# Antibody substitutions against a Burkholderia carrier domain

The target, a carrier domain-containing protein from Burkholderia: MKLDQQQIETKVRTFMVDDMVKEEVRNVAPMDQLDLDSLDQTELRIFLEEEYGVSFDEGGVISPFASIHDIVAFVLSRAPVSQ

The starting antibody Fv: VH: EVQLQESGPSLVKPSQTLSLTCSVTGDSKPRRSRSWIRKFPGNKLEYMGYIFPLHRTHYHPSLKSRISITRDTSKNQYYLQLNSVTTEDTATYYCARPYKDYWGQGTSVTVSS VL: DIVLTQSPATLSVTPGDSVSLSCRASQSIYDMLHWYQQKSHESPRLLIKYASERLSGIPSRFSGSGSGTDFTLSINSVETEDFGMYFCQQGNIKPQTFGGGTKLEIK

The site is mostly helical and rich in acidic residues, including Asp18, Asp19, Glu23, Asp37, Asp40, Glu43, Glu50 and Glu51. Among them lie the hydrophobic Phe15, Met20, Val21, Leu39, Ile46 and Phe47, and the basic Lys22 and Arg26.

Antibody residues are marked heavy-chain or light-chain and numbered sequentially along each chain; all other numbered residues are the target's. Every structure and binding effect here is computed, not measured. Each variant is built on and compared with the incumbent, the best design so far.

## Around Asp19 and Glu43

Heavy-chain Pro53 in CDR-H2 rests against Phe15 and Asp19. What follows from changing proline 53 to methionine?

The substitution is predicted to be neutral, and the starting design stays. Methionine keeps Phe15 and reaches Glu43 and Ile46 but leaves Asp19, while heavy-chain Tyr99 loses Val21. The gains and losses may cancel.

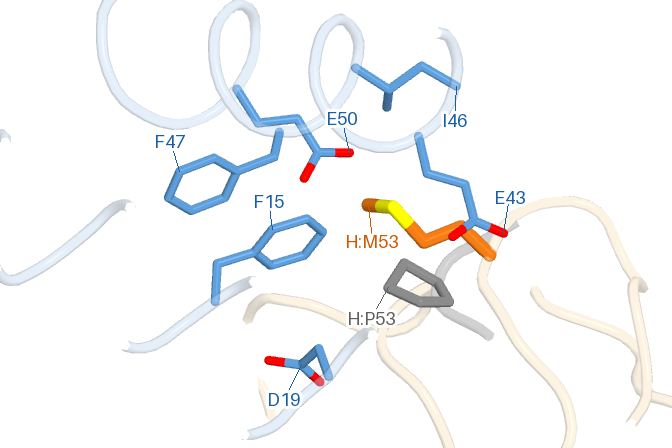
Heavy-chain proline 53 (gray) to methionine (orange), with target residues including Phe15, Asp19, Glu43 and Ile46 in blue. Each close-up shows one of several predicted models, with close polar atoms joined by dashes; some don't hold up in repeat predictions, and the text doesn't count them.

Heavy-chain Ser33 in CDR-H1 sits against Asp19, hydrogen bonding through both backbone and side chain. How does serine 33 to alanine fare?

It ranks worse and is dropped. No reliable bound structure emerges. Alanine lacks the hydroxyl, which may help secure Asp19 in the starting design's particular setting.

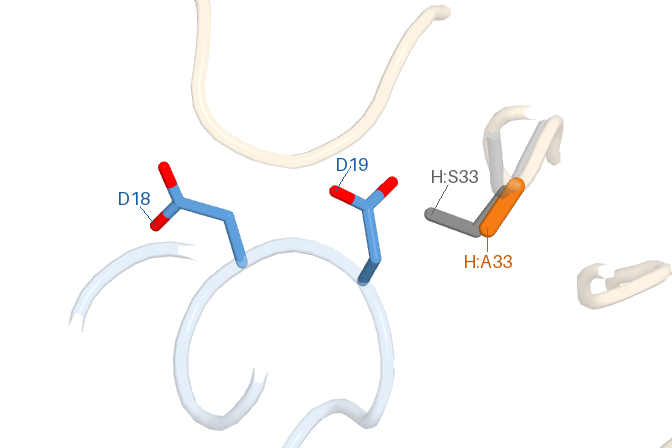
Heavy-chain serine 33 to alanine, overlaid on the incumbent's pose beside Asp18 and Asp19.

Heavy-chain Phe52 contacts Met20 and Glu43, and heavy-chain Leu54 contacts Thr42, Glu43 and Ile46. Light-chain Glu53 pairs with Arg26, while light-chain Gly91 grazes Glu23. What if heavy-chain phenylalanine 52 to isoleucine and leucine 54 to alanine join light-chain glutamate 53 to glutamine and glycine 91 to alanine?

This variant is expected to be a far weaker binder and is set aside. Its placement is uncertain. Smaller CDR-H2 side chains and a missing charge could both contribute.

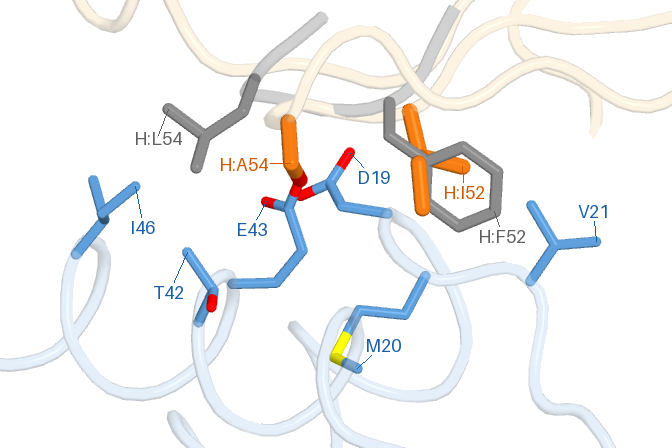
Heavy-chain phenylalanine 52 to isoleucine and leucine 54 to alanine, near Met20, Thr42, Glu43 and Ile46.

What about heavy-chain leucine 54 to lysine alone, where leucine lies against Thr42, Glu43 and Ile46?

It is predicted to be strongly deleterious, so leucine stays. The complex cannot be modelled with confidence. Although Glu43 offers an opposite charge, this spot probably suits hydrophobic packing, and partly burying a lysine would be costly.

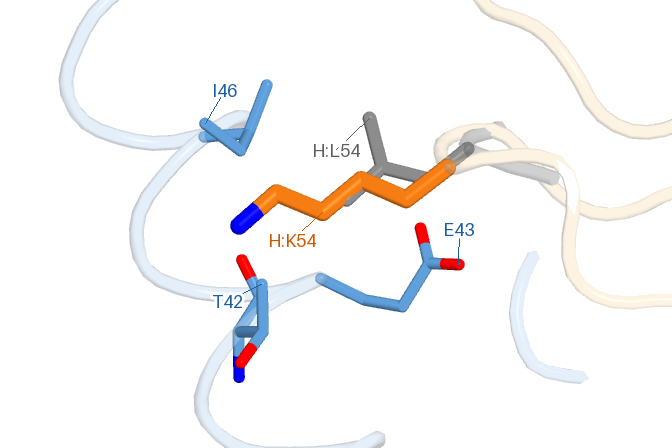
Heavy-chain leucine 54 to lysine, overlaid on the incumbent's pose with Thr42, Glu43 and Ile46.

## The stretch from Met20 to Asn27

Heavy-chain Tyr50 touches Val21, and heavy-chain Tyr99 lies against Asp18, Val21 and Glu23, hydrogen bonding to the last. Light-chain Tyr50 contacts Glu23 and Arg26, and light-chain Asn92 skims Glu23. What comes of heavy-chain tyrosine 50 to tryptophan and tyrosine 99 to asparagine, with light-chain tyrosine 50 to valine and asparagine 92 to aspartate?

The combination ranks far worse and is discarded, with no dependable pose. Altered aromatic packing and a new negative charge near Glu23 are plausible causes that cannot be separated.

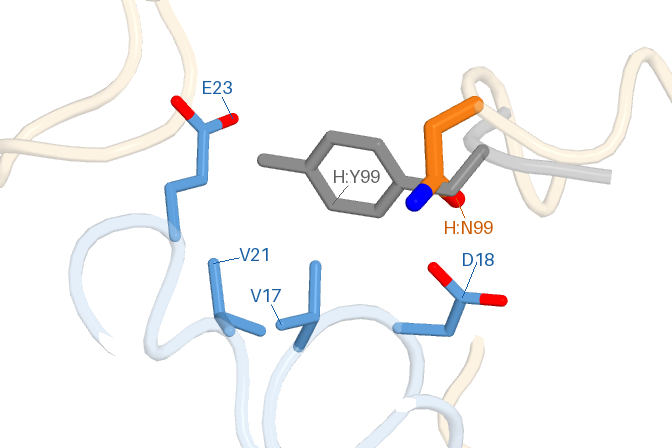
Heavy-chain tyrosine 99 to asparagine, overlaid on the incumbent's pose near Asp18, Val21 and Glu23.

Heavy-chain Phe52 lies against Met20 and Glu43. What does phenylalanine 52 to arginine do alone?

It is expected to help, and this variant becomes the incumbent. Arginine keeps both packing contacts and forms salt bridges with Asp40 and Glu43. Elsewhere, heavy-chain Ser33 gains a hydrogen bond to the Asp18 backbone, and heavy-chain Arg31 loses its pairing with Glu50. A long side chain that both packs and pairs with acids apparently outweighs the nearby like charge of Lys22.

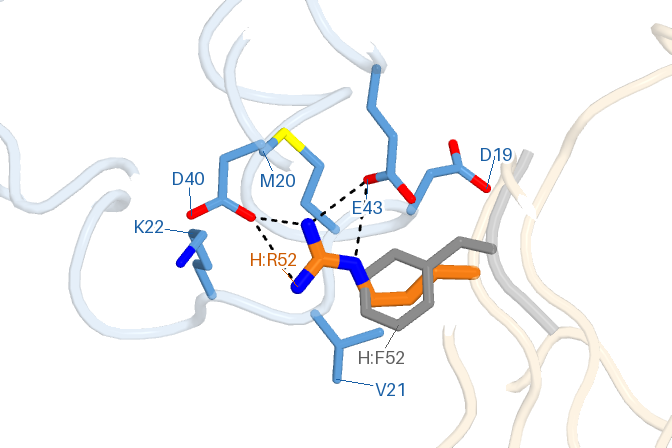
Heavy-chain phenylalanine 52 to arginine, with Met20, Lys22, Asp40 and Glu43.

Heavy-chain Ser33 now bonds to Asp18 and Asp19, and heavy-chain Pro53 touches Phe15, Asp19 and Glu43. Light-chain Met32 contacts Glu23 and Glu24, while light-chain Tyr30 has no persistent partner. How do heavy-chain serine 33 to alanine and proline 53 to methionine fare alongside light-chain tyrosine 30 to serine and methionine 32 to tyrosine?

The result is expected to be a stronger binder, and all four substitutions carry forward. The new tyrosine adds packing against Arg26 and a hydrogen bond to Asn27, while the new serine makes no steady contact. Methionine reaches Ile46, and alanine keeps the backbone bond to Asp19. Heavy-chain Arg31 regains Glu50, and heavy-chain Arg32 gains packing against Phe15 and Phe47.

Broader packing may explain the gain, but no single substitution can be credited. The alanine that ranks worse alone in the starting design is tolerated in this setting.

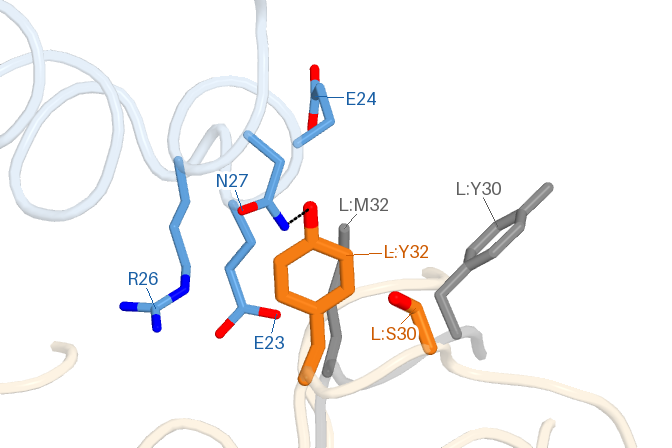
Light-chain methionine 32 to tyrosine and tyrosine 30 to serine, with Glu23, Glu24, Arg26 and Asn27.

Heavy-chain Tyr99 in CDR-H3 now contacts Val17, Asp18 and Glu23, hydrogen bonding to Glu23. What is the effect of tyrosine 99 to leucine?

The ranking hardly moves, and tyrosine stays. Leucine touches only Glu23, and light-chain Asn92 loses its backbone bond to that residue, while heavy-chain Arg52 gains a bond to the Met20 backbone. The ring and hydroxyl appear dispensable here.

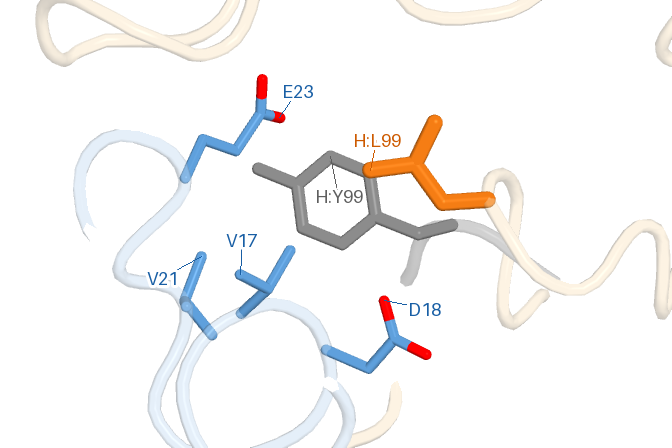
Heavy-chain tyrosine 99 to leucine, beside Val17, Asp18, Val21 and Glu23.

## The charged contacts of both chains

Heavy-chain Arg32 lies against Phe15 and Phe47 and pairs with Asp19 and Glu51. Heavy-chain Arg56 pairs with Asp37, Asp40 and Glu43 and touches Leu39. Light-chain Asp31 pairs with Arg26, and light-chain Gly91 grazes Glu23. What happens with heavy-chain arginine 32 to tyrosine and arginine 56 to tyrosine, plus light-chain aspartate 31 to glutamate and glycine 91 to asparagine?

Together they are expected to hurt, and none is kept. The tyrosines retain some packing but cannot form salt bridges. Glutamate holds Arg26 and bonds to Asn27, and asparagine meets Glu23, probably too little to offset the lost charge pairing.

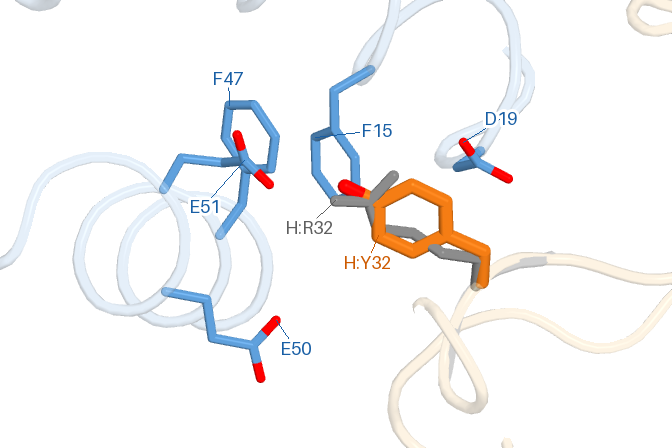
Heavy-chain arginine 32 to tyrosine, with Phe15, Asp19, Phe47 and Glu51.

Heavy-chain Arg32 and Arg97 both pair with Asp19, heavy-chain Tyr50 touches Val21, and heavy-chain Tyr99 bonds to Glu23. How does this chain respond to arginine 32 to lysine, tyrosine 50 to proline, arginine 97 to asparagine and tyrosine 99 to serine?

A far weaker binder is expected, and the incumbent stands. No trustworthy pose is obtained. Both arginine partners of Asp19 change at once, and proline may distort its strand, but the cause is unresolved.

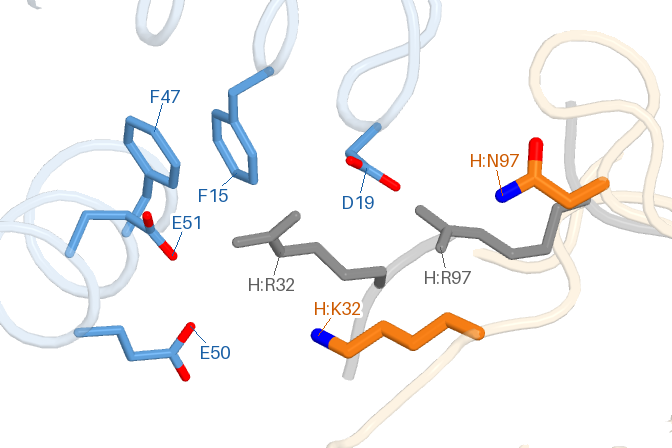
Heavy-chain arginine 32 to lysine and arginine 97 to asparagine, overlaid on the incumbent's pose near Phe15, Asp19 and Glu51.

Light-chain Gly91 in CDR-L3 only brushes Glu23. What does glycine 91 to arginine bring?

It is predicted to be neutral and is not adopted. Arginine forms a salt bridge with Glu23, but light-chain His34 and Asn92 lose their hydrogen bonds to that residue, and light-chain Tyr32 loses Asn27. The new contact seems merely to replace existing ones.

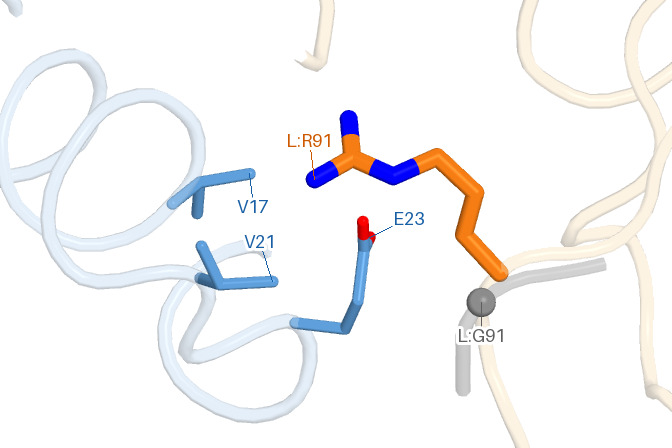
Light-chain glycine 91 to arginine, near Val17, Val21 and Glu23.

Heavy-chain Arg32 pairs with Asp19 and Glu51, and heavy-chain Arg52 with Asp40 and Glu43. Light-chain Tyr32 and Tyr50 both contact Glu23 and Arg26. Where do heavy-chain arginine 32 to lysine and arginine 52 to glutamate lead, together with light-chain tyrosine 32 to histidine and tyrosine 50 to isoleucine?

The variant ranks far worse and is left behind. Glutamate faces the like charges of Asp40 and Glu43, and lysine scarcely reaches Asp19. Histidine loses Arg26 and Asn27, isoleucine loses Glu23, and salt bridges from heavy-chain Lys29 and light-chain Asp31 disappear. Repulsion probably adds to this widespread loss of contact.

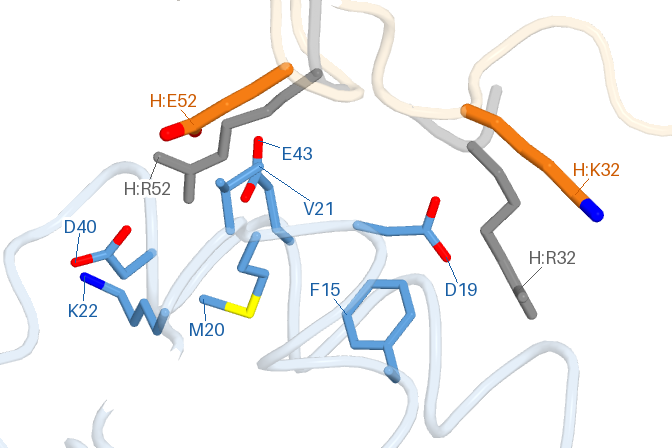
Heavy-chain arginine 52 to glutamate and arginine 32 to lysine, with Phe15, Asp19, Asp40 and Glu43.

## Asp18 and the loop around Asp37

Heavy-chain Pro98 makes only glancing contact with Asp18. What about proline 98 to leucine?

It ranks about the same, so proline stays. Leucine finds no steady partner, and heavy-chain Lys100 stops packing against Asp18. The position seems to contribute little directly.

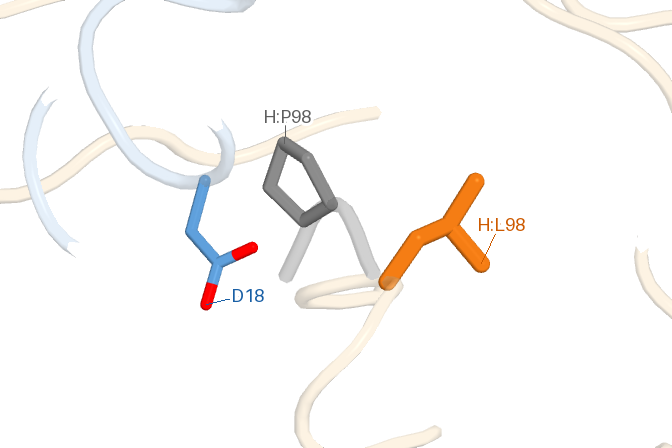
Heavy-chain proline 98 to leucine, beside Asp18.

Heavy-chain Arg32 spans Phe15, Asp19, Phe47 and Glu51, heavy-chain Arg56 pairs with Asp37, Asp40 and Glu43, and heavy-chain Pro98 skims Asp18. Light-chain Tyr50 contacts Glu23 and Arg26. How do heavy-chain arginine 32 to lysine, arginine 56 to lysine and proline 98 to isoleucine fare with light-chain tyrosine 50 to asparagine?

The set is predicted to be deleterious and is dropped. Heavy-chain Lys32 holds only Asp19, heavy-chain Lys56 loses Glu43, and isoleucine has no lasting contact. Asparagine bonds to Arg26 but leaves Glu23. Lysine preserves charge yet may not match arginine's broad, flat guanidinium group, though the light-chain substitution could also be responsible.

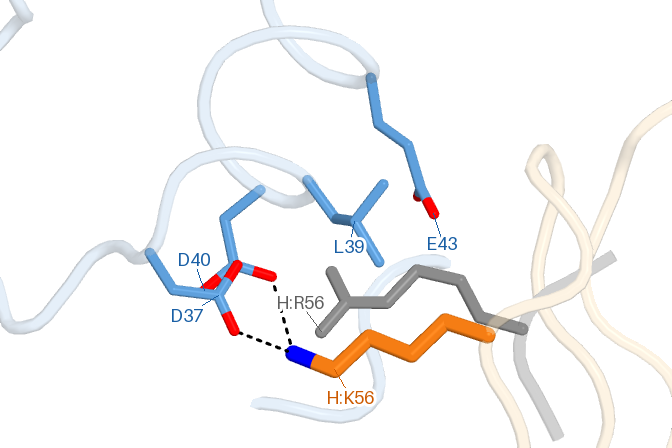
Heavy-chain arginine 56 to lysine, with Asp37, Leu39, Asp40 and Glu43.

Heavy-chain Lys100 rests against Asp18 and forms a salt bridge with it. What follows from lysine 100 to arginine?

No real change in binding is expected, and lysine remains. Arginine keeps the salt bridge without the packing, suggesting that either positive side chain serves here.

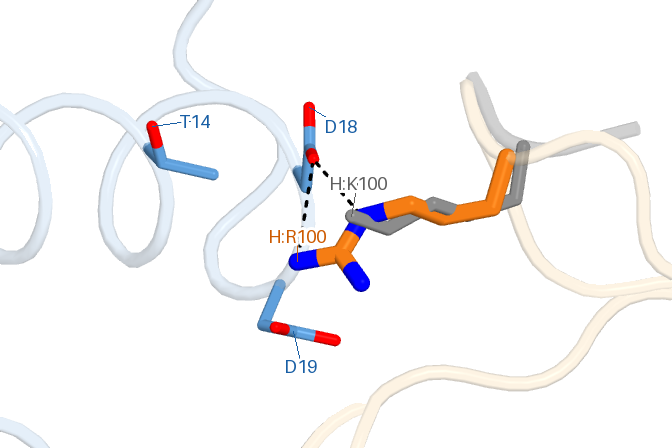
Heavy-chain lysine 100 to arginine, near Thr14, Asp18 and Asp19.

Heavy-chain Leu54 now contacts Leu39, Thr42 and Glu43, heavy-chain Arg56 pairs with Asp37, Asp40 and Glu43, and heavy-chain His58 has no steady partner. The light-chain Asn92 backbone bonds to Glu23. What comes of heavy-chain leucine 54 to serine, arginine 56 to tyrosine and histidine 58 to tyrosine, with light-chain asparagine 92 to lysine?

This variant ranks worse and is not kept. Serine hydrogen bonds to Glu43 but gives up Leu39 and Thr42. Heavy-chain Tyr56 keeps only Leu39, heavy-chain Tyr58 finds no partner, and lysine hardly meets Glu23. Lost hydrophobic packing may contribute, consistent with the other variants that replace this leucine.

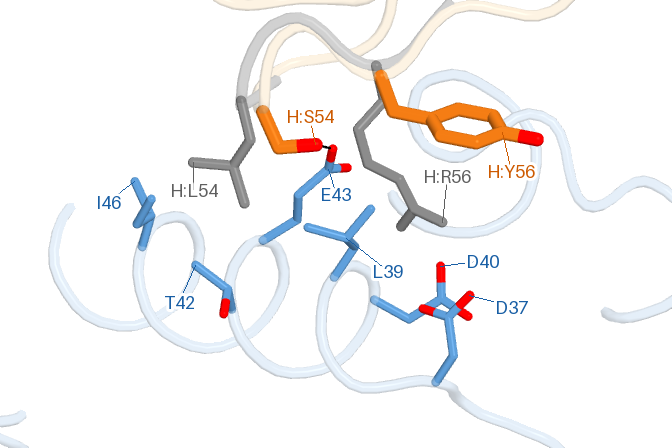
Heavy-chain leucine 54 to serine and arginine 56 to tyrosine, with Asp37, Leu39, Asp40, Thr42 and Glu43.

Heavy-chain Arg56 pairs with Asp37, Asp40 and Glu43, heavy-chain Pro98 grazes Asp18, and heavy-chain Tyr99 contacts Val17, Asp18 and Glu23. Light-chain Glu53 pairs with Arg26. What about heavy-chain arginine 56 to tyrosine, proline 98 to serine and tyrosine 99 to lysine, plus light-chain glutamate 53 to threonine?

The combination is predicted to be neutral, leaving the incumbent in place. Tyrosine keeps only Leu39, threonine scarcely reaches Arg26, and heavy-chain Arg97 and Lys100 lose their salt bridges. Serine bonds to the Asp18 backbone, lysine rests against Asp18, and heavy-chain Arg52 and Leu54 gain contacts. These gains may compensate, but the contacts do not fully explain the tie. It also cautions against blaming heavy-chain Tyr56 alone for earlier losses.

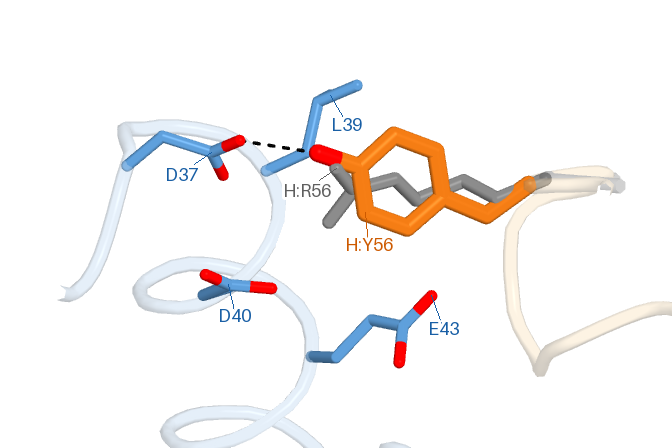
Heavy-chain arginine 56 to tyrosine, beside Asp37, Leu39, Asp40 and Glu43.

## The whole interface

The best design carries heavy-chain serine 33 to alanine, phenylalanine 52 to arginine and proline 53 to methionine, with light-chain tyrosine 30 to serine and methionine 32 to tyrosine. It ranks far better than the start, and its predicted interface is moderately confident.

Its sequence is: VH: EVQLQESGPSLVKPSQTLSLTCSVTGDSKPRRARSWIRKFPGNKLEYMGYIRMLHRTHYHPSLKSRISITRDTSKNQYYLQLNSVTTEDTATYYCARPYKDYWGQGTSVTVSS VL: DIVLTQSPATLSVTPGDSVSLSCRASQSISDYLHWYQQKSHESPRLLIKYASERLSGIPSRFSGSGSGTDFTLSINSVETEDFGMYFCQQGNIKPQTFGGGTKLEIK

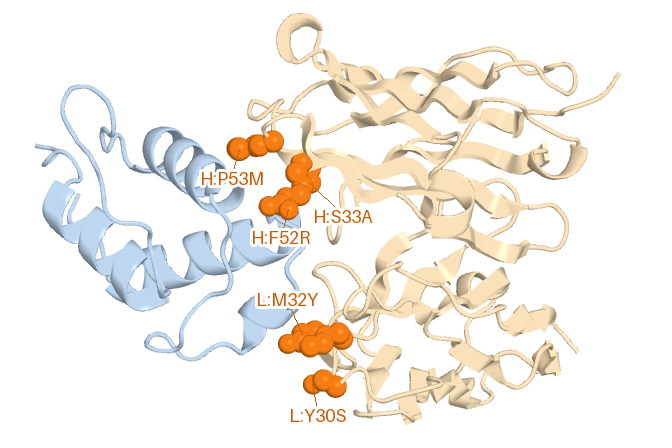
The final complex, with the target in pale blue, the antibody in pale orange and side chains that differ from the start as orange spheres.

The predictions favor long, positive side chains that also pack against this acidic surface. The clearest case is heavy-chain Arg52, which reaches Asp40 and Glu43 while touching Met20. Heavy-chain Arg32 plays a similar part at Asp19, Glu51, Phe15 and Phe47. Every variant replacing it ranks worse, though always with other substitutions.

They also favor hydrophobic leucine at heavy-chain position 54, against Leu39 and Thr42. With less direct evidence, they favor tyrosines at light-chain positions 32 and 50, around Glu23 and Arg26, and at heavy-chain position 50, against Val21. Heavy-chain positions 98 to 100 appear more tolerant, and the salt bridges of heavy-chain Arg56 can be lost in at least one setting.

The predictions argue against placing an acid opposite Asp40 and Glu43, putting lysine or a small residue at heavy-chain position 54, and removing several packing side chains together. An added salt bridge brings no expected gain when it displaces existing hydrogen bonds, as at Glu23.